Mutating a minibinder against precorrin-2 dehydrogenase

The target is precorrin-2 dehydrogenase from Pseudomonadota.

Target sequence: MIPIALDPQFARIAVAGNGALALRRLRALRAAGATEALLFSDSPIPELLAEAGLYRLPEMPNDADLGHLHALWIVDVAQDVAEDIAARARALRVLVNVEDQPSLCDFHSVAEVRRGDLLLTISTGGSAPGLAGSIRRNLEYCFTPDWADRVHEIATLRAGWRAEGLGMAEAAKRIDTLVAERCWLSCRKPE

Starting binder sequence: MEEKIERLIELITNPEEREDMKQLLELYREKKRSGKTSERALKKSLDIVLHVVVPYVERSLREAQ

All the structures and binding outcomes here come from computation, and none has been measured.

1. With the starting design as the reference, what happens on changing the binder's Val54 to Lys? Prediction: The mutation is predicted to weaken binding greatly. Val54, in helix 3, has no steady contact with the target, yet the mutant cannot be placed on the target with confidence. A charge here may disturb the binder's own packing.

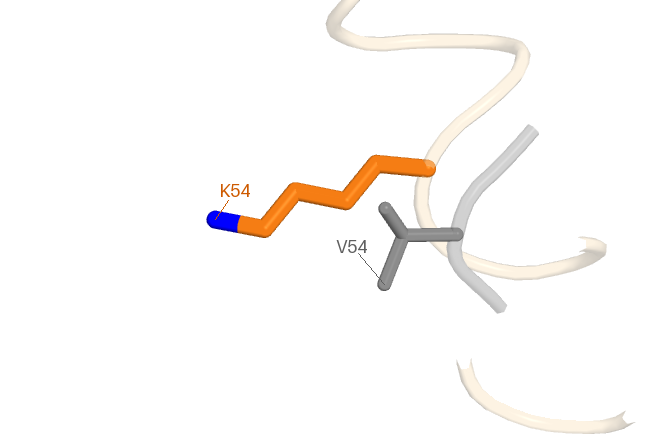
Val54 to Lys has no target residue near enough to draw; close-ups show old side chains in gray, new ones in orange and target residues in blue. Dashes in these pictures mark polar contacts in a single prediction; the text goes by what most predictions agree on, which may be fewer bonds.

2. What follows from the binder mutations Met21 to Leu, Arg40 to Glu and His51 to Lys? Prediction: Together they are predicted to weaken binding. Position 21 still only grazes target Leu54, and position 40 still rests on target Phe10. Lys51 trades a hydrogen bond to target Asp65 for a salt bridge and leaves target His68 for Leu57. Binder Tyr56 also loses its hydrogen bond to the target backbone. No single mutation can be blamed.

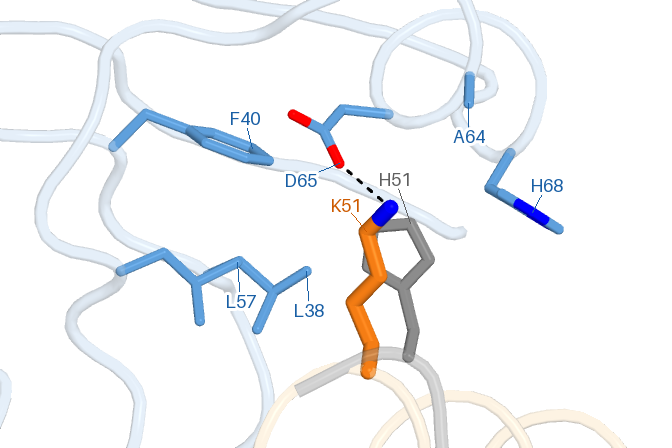
His51 to Lys, with target Leu38, Phe40, Leu57, Asp65 and His68.

3. How does binder Asp20 to Asn, in helix 2, fare? Prediction: This mutation is predicted to strengthen binding. Both side chains lie against target Leu54, so the contacts do not explain the gain. A neutral amide may be easier than a charged carboxylate to bury beside a leucine. This mutant becomes the reference.

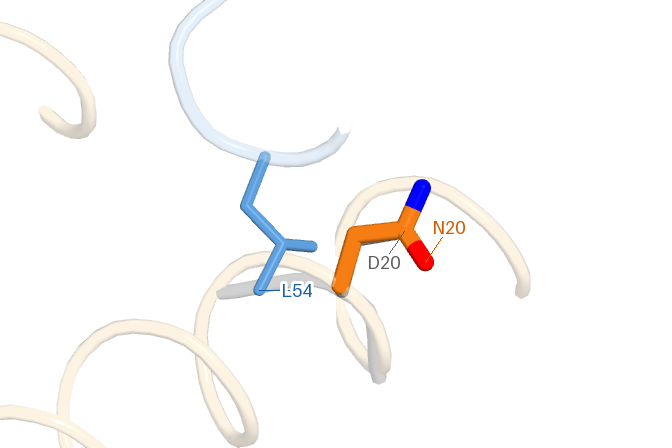
Asp20 to Asn, with target Leu54.

4. What about binder Ala41 to Gly, Asp47 to Ser and Pro55 to Tyr, all in helix 3? Prediction: Predicted binding is about the same, and the reference stays. Tyr55 keeps proline's contact with target Leu57, adds Pro58, Glu59 and Asp65, and hydrogen-bonds to the backbone of Glu59. However, Gly41 loosens the contact with target Phe10, and Ser47 has only a hydrogen bond to target Arg12 in place of a salt bridge. Gains and losses may cancel.

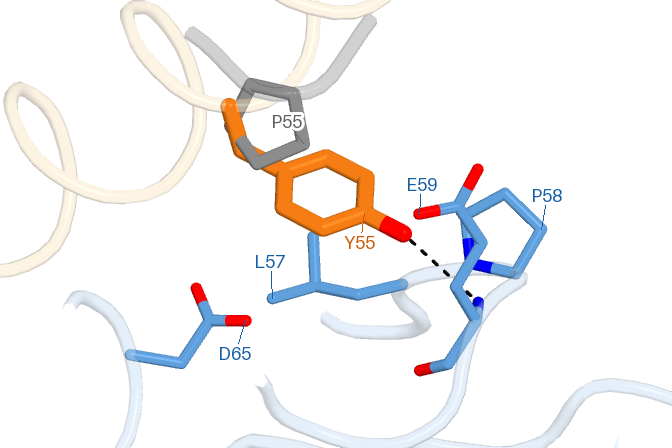
Pro55 to Tyr, with target Leu57, Pro58, Glu59 and Asp65.

5. What is the effect of binder Arg40 to Ile alone? Prediction: It is predicted to weaken binding. Either residue sits against target Phe10, so the contact itself offers little explanation. Arginine's long, positively charged side chain may suit the aromatic ring better than a short, branched one.

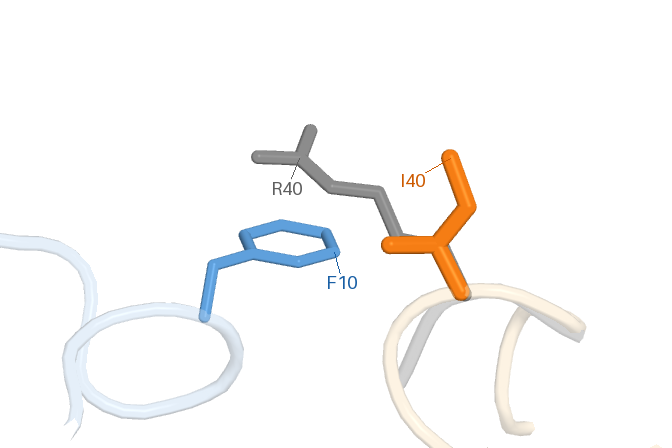
Arg40 to Ile, with target Phe10.

6. What comes of binder Gln23 to Phe, Val52 to Tyr and Pro55 to Ile? Prediction: The combination is predicted to weaken binding sharply. Phe23 and Ile55 keep their predecessors' partners, target Leu54 and Leu57 respectively. Tyr52 spreads beyond target Leu57 to Leu38, Tyr55 and Arg56, with a backbone hydrogen bond to Tyr55. Meanwhile binder Leu27 loses target Leu54 and binder Ile48 loses target Tyr55. The added bulk may push the helices out of position.

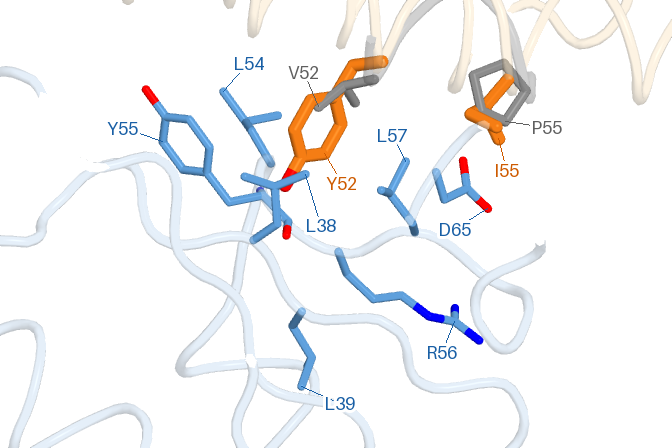
Val52 to Tyr and Pro55 to Ile, with target Leu38, Tyr55, Arg56 and Leu57.

7. How do binder Leu24 to Lys, Ser45 to Asn and Arg62 to Gln affect binding? Prediction: They are predicted to weaken it greatly. In the reference, Leu24 covers target Leu54 and Tyr55, Ser45 hydrogen-bonds to target Glu36, and Arg62 pairs with target Glu59. The mutant has no reliable binding pose. A charge on the hydrophobic patch is a plausible cause, although it is not tested alone.

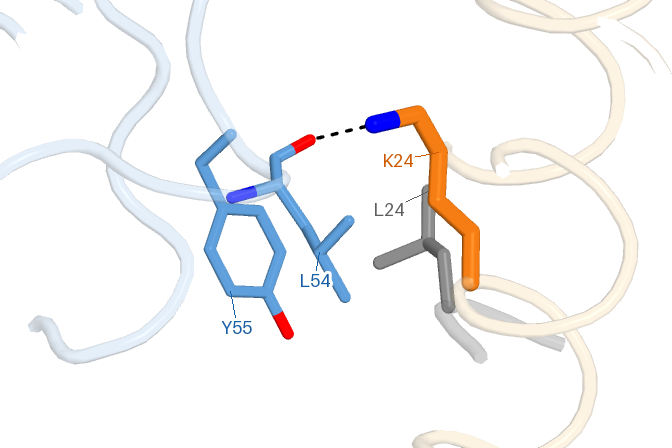
Leu24 to Lys, with target Leu54 and Tyr55.

8. What results from binder Lys43 to Ala, Ile48 to Val and Pro55 to Tyr? Prediction: This set is predicted to strengthen binding. Position 43 has no steady target contact either way, and Val48 keeps isoleucine's contact with target Tyr55. The binder's new Tyr55 reaches beyond target Leu57 to Pro58 and Asp65 and hydrogen-bonds to the backbone of Glu59, while binder Arg59 gains a salt bridge to that glutamate. Tyrosine's reach, and the removal of a proline from a helix, may help, but the credit cannot be divided. All three mutations enter the reference.

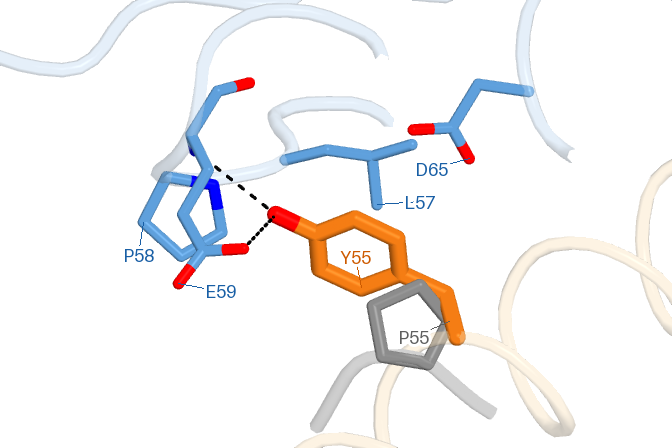
Pro55 to Tyr, with target Leu57, Pro58, Glu59 and Asp65.

9. What happens with binder Gln23 to Arg, Leu24 to His and Lys44 to Gln? Prediction: Binding is predicted to weaken markedly. Arg23 lies more closely against target Leu54, and the more polar His24 keeps leucine's partners while adding a backbone hydrogen bond. Gln44 gains a hydrogen bond to target Arg12 but lacks lysine's salt bridge to Glu36 and its bonds to the backbone of Pro8 and Ala11. Binder Asp47 also loses its salt bridge. Dismantling this polar network probably contributes.

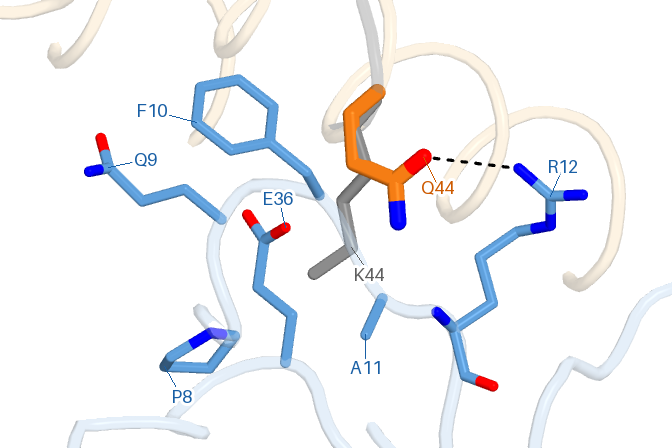
Lys44 to Gln, with target Pro8 through Arg12 and Glu36.

10. What does binder Asp47 to Ser do by itself? Prediction: It leaves predicted binding essentially unchanged, so it is not kept. The salt bridge to target Arg12 disappears, and serine only brushes target Arg12 and His68. That charge pair apparently adds little, perhaps because water competes for both partners.

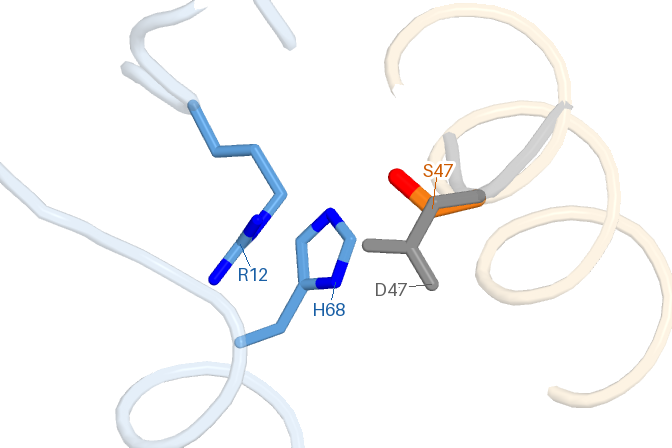
Asp47 to Ser, with target Arg12 and His68.

11. How do binder Val49 to Ala, His51 to Phe and Leu61 to Ile compare with the reference? Prediction: No clear change in binding is predicted, and the reference stands. Positions 49 and 61 have no steady target contact before or after. Phe51 gives up the hydrogen bond to target Asp65 but stays against Asp65 and His68 and reaches target Leu38 and Phe40. Hydrophobic contact may offset the lost bond.

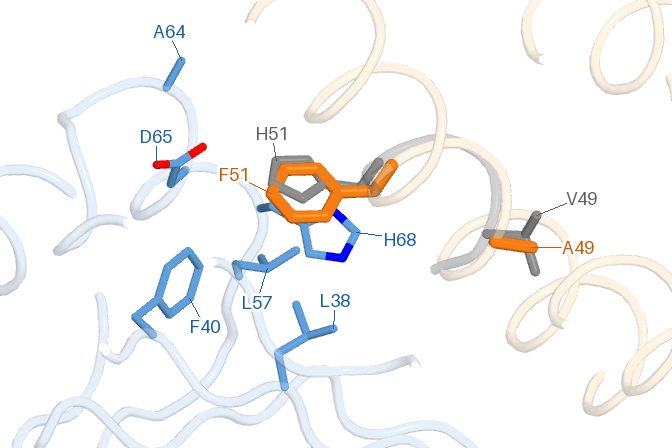
His51 to Phe and Val49 to Ala, with target Leu38, Phe40, Asp65 and His68.

12. What is the outcome of binder Ala41 to Leu? Prediction: A large weakening of binding is predicted. Alanine touches target Gln9, and leucine touches both Gln9 and Phe10, but binder Lys44 loses its hydrogen bond to the backbone of target Ala11. The larger side chain probably crowds this loop and disturbs the lysine's fit.

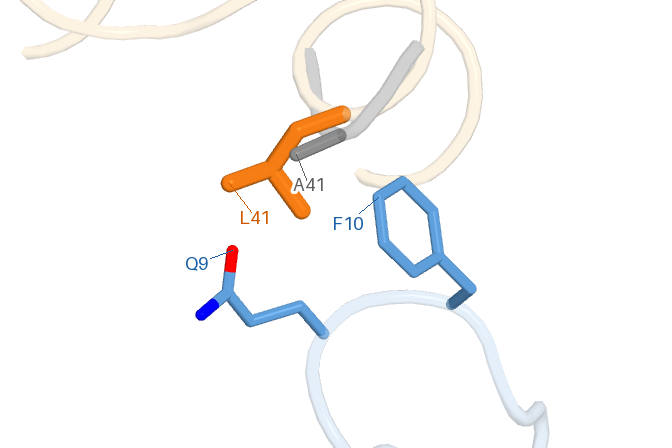
Ala41 to Leu, with target Gln9 and Phe10.

13. And binder Leu27 to Ile, in helix 2? Prediction: Binding is predicted to stay about level, and the mutation is not adopted. Leucine rests on target Leu54, whereas isoleucine only skims target Leu54 and Tyr55. The exact shape of this hydrophobic side chain seems to matter little.

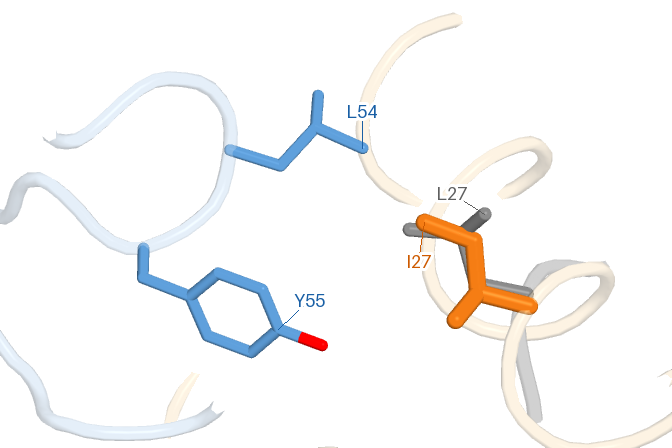
Leu27 to Ile, with target Leu54 and Tyr55.

14. What follows from binder Leu24 to Gln, Asp47 to Glu and Arg62 to Ala? Prediction: These mutations are predicted to weaken binding severely. Gln24 stays on target Tyr55 but swaps packing against target Leu54 for a backbone hydrogen bond. Salt bridges from position 47 to target Arg12 and from position 62 to target Glu59 vanish, as does the bond from binder Lys44 to target Ala11. Since mutant 10 tolerates losing the first bridge, positions 24 and 62 are likelier causes.

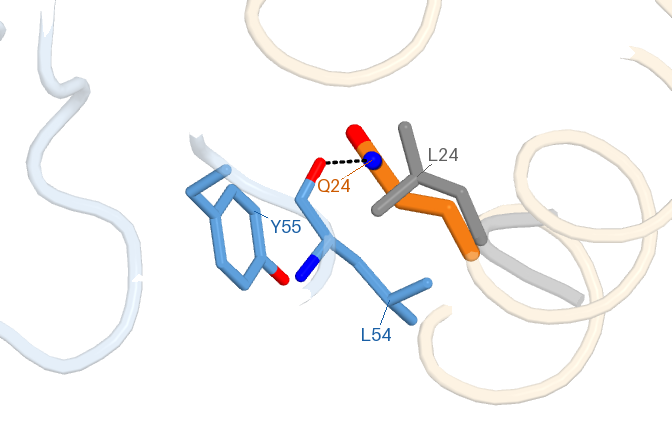
Leu24 to Gln, with target Leu54 and Tyr55.

15. What does binder Leu8 to Tyr, in helix 1, do? Prediction: It makes little difference to predicted binding, and the reference is retained. Neither residue makes steady contact with the target, so the ring has no partner there.

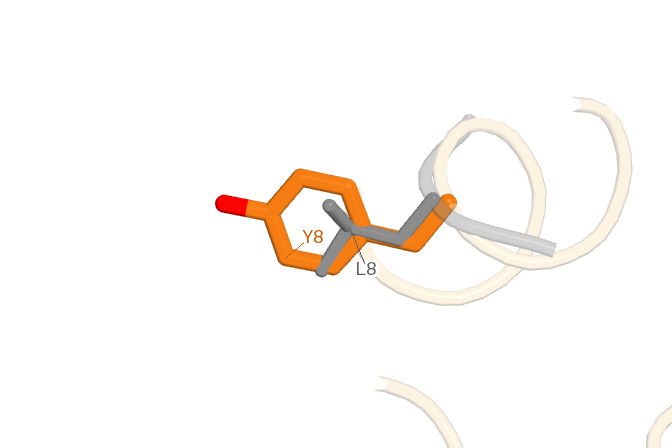
Leu8 to Tyr, with no target residue near enough to draw.

16. How do binder Leu27 to Asp, Lys31 to Glu and Arg40 to Tyr fare? Prediction: The trio is predicted to weaken binding greatly. Asp27 hardly reaches target Leu54, which leucine packs against. Glu31 loses lysine's salt bridge to target Glu36 and may repel it, while Tyr40 keeps the contact with target Phe10. Added negative charge may be poorly suited here, though the effects cannot be separated.

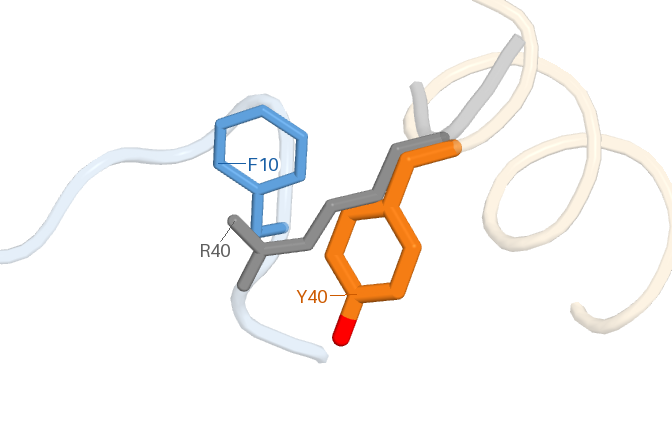
Arg40 to Tyr, with target Phe10.

17. What happens on combining binder Leu8 to Tyr, Asp47 to Ser and His51 to Phe? Prediction: Predicted binding holds roughly steady, and none is carried forward. Tyr8 has no steady target contact, and Ser47 loses the salt bridge to target Arg12. Phe51 again exchanges the hydrogen bond to target Asp65 for hydrophobic contacts, here with target Leu38, Phe40 and Leu57. The two rings appear about equally suitable.

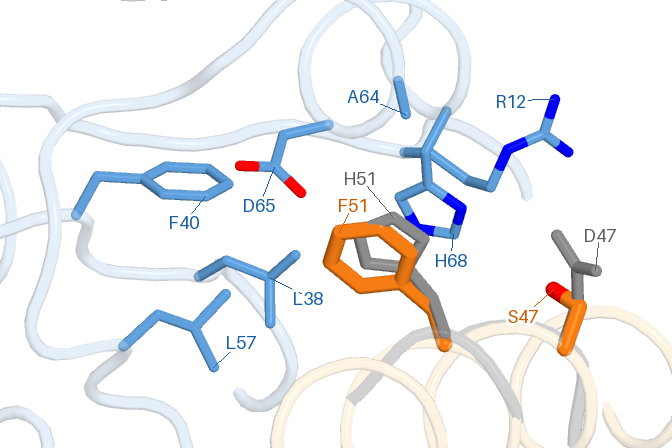
His51 to Phe and Asp47 to Ser, with target Arg12, Leu38, Phe40, Leu57, Asp65 and His68.

18. What comes of binder Ser45 to Ile, Tyr56 to Phe and Arg59 to Gln? Prediction: They are predicted to weaken binding. Ile45 touches target Glu36 without serine's hydrogen bond. Phe56 stays on target Leu57 and Pro58 but has no hydroxyl to bond with the backbone of Arg56. Gln59 loses the salt bridge to target Glu59. Each mutation removes a polar interaction, and any could contribute.

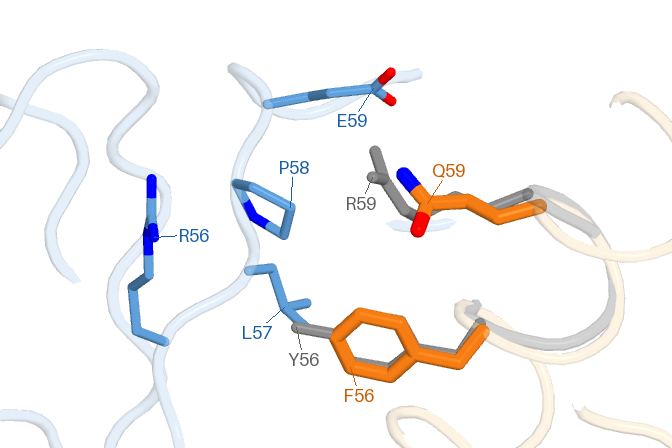
Tyr56 to Phe and Arg59 to Gln, with target Arg56, Leu57, Pro58 and Glu59.

The best design overall is mutant 8, which carries Asp20 to Asn, Lys43 to Ala, Ile48 to Val and Pro55 to Tyr. It is predicted to bind far more strongly than the starting design, with a confidently modelled interface.

Final binder sequence: MEEKIERLIELITNPEERENMKQLLELYREKKRSGKTSERALAKSLDVVLHVVVYYVERSLREAQ

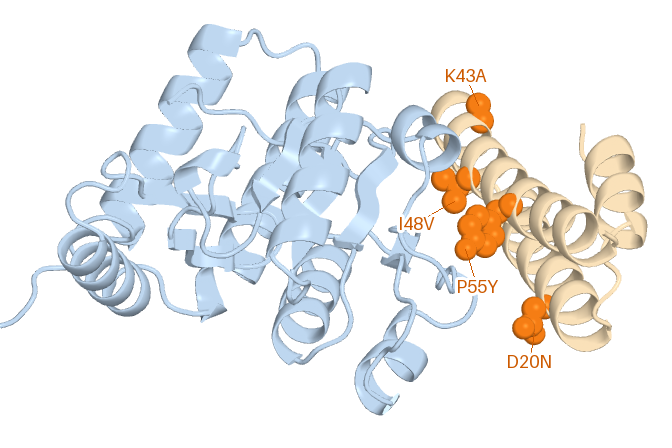
The final complex, with the target in pale blue, the binder in pale orange and the side chains that differ from the start as orange spheres.

What does this target want from a binder? Over its Leu54 and Tyr55, the predictions favor neutral Asn20 and hydrophobic residues at binder positions 24, 27 and 48. Around the target's Pro8 to Arg12 stretch and Glu36, they favor binder Lys31, Arg40 and Lys44, a small residue at 41 and a hydrogen-bonding Ser45. Along target Arg56 to Glu59, they favor compact Val52, tyrosines at 55 and 56, and arginines at 59 and 62. Binder position 51 accepts His or Phe, and the salt bridge from Asp47 appears dispensable.

Single mutations argue against Leu at binder position 41, Ile at 40 and Lys at 54. Polar residues at 24, acids at 27 and 31, and bulk at 52 also look unfavorable, but that evidence, like the case for most of the retained residues, comes from combined mutations and is less certain.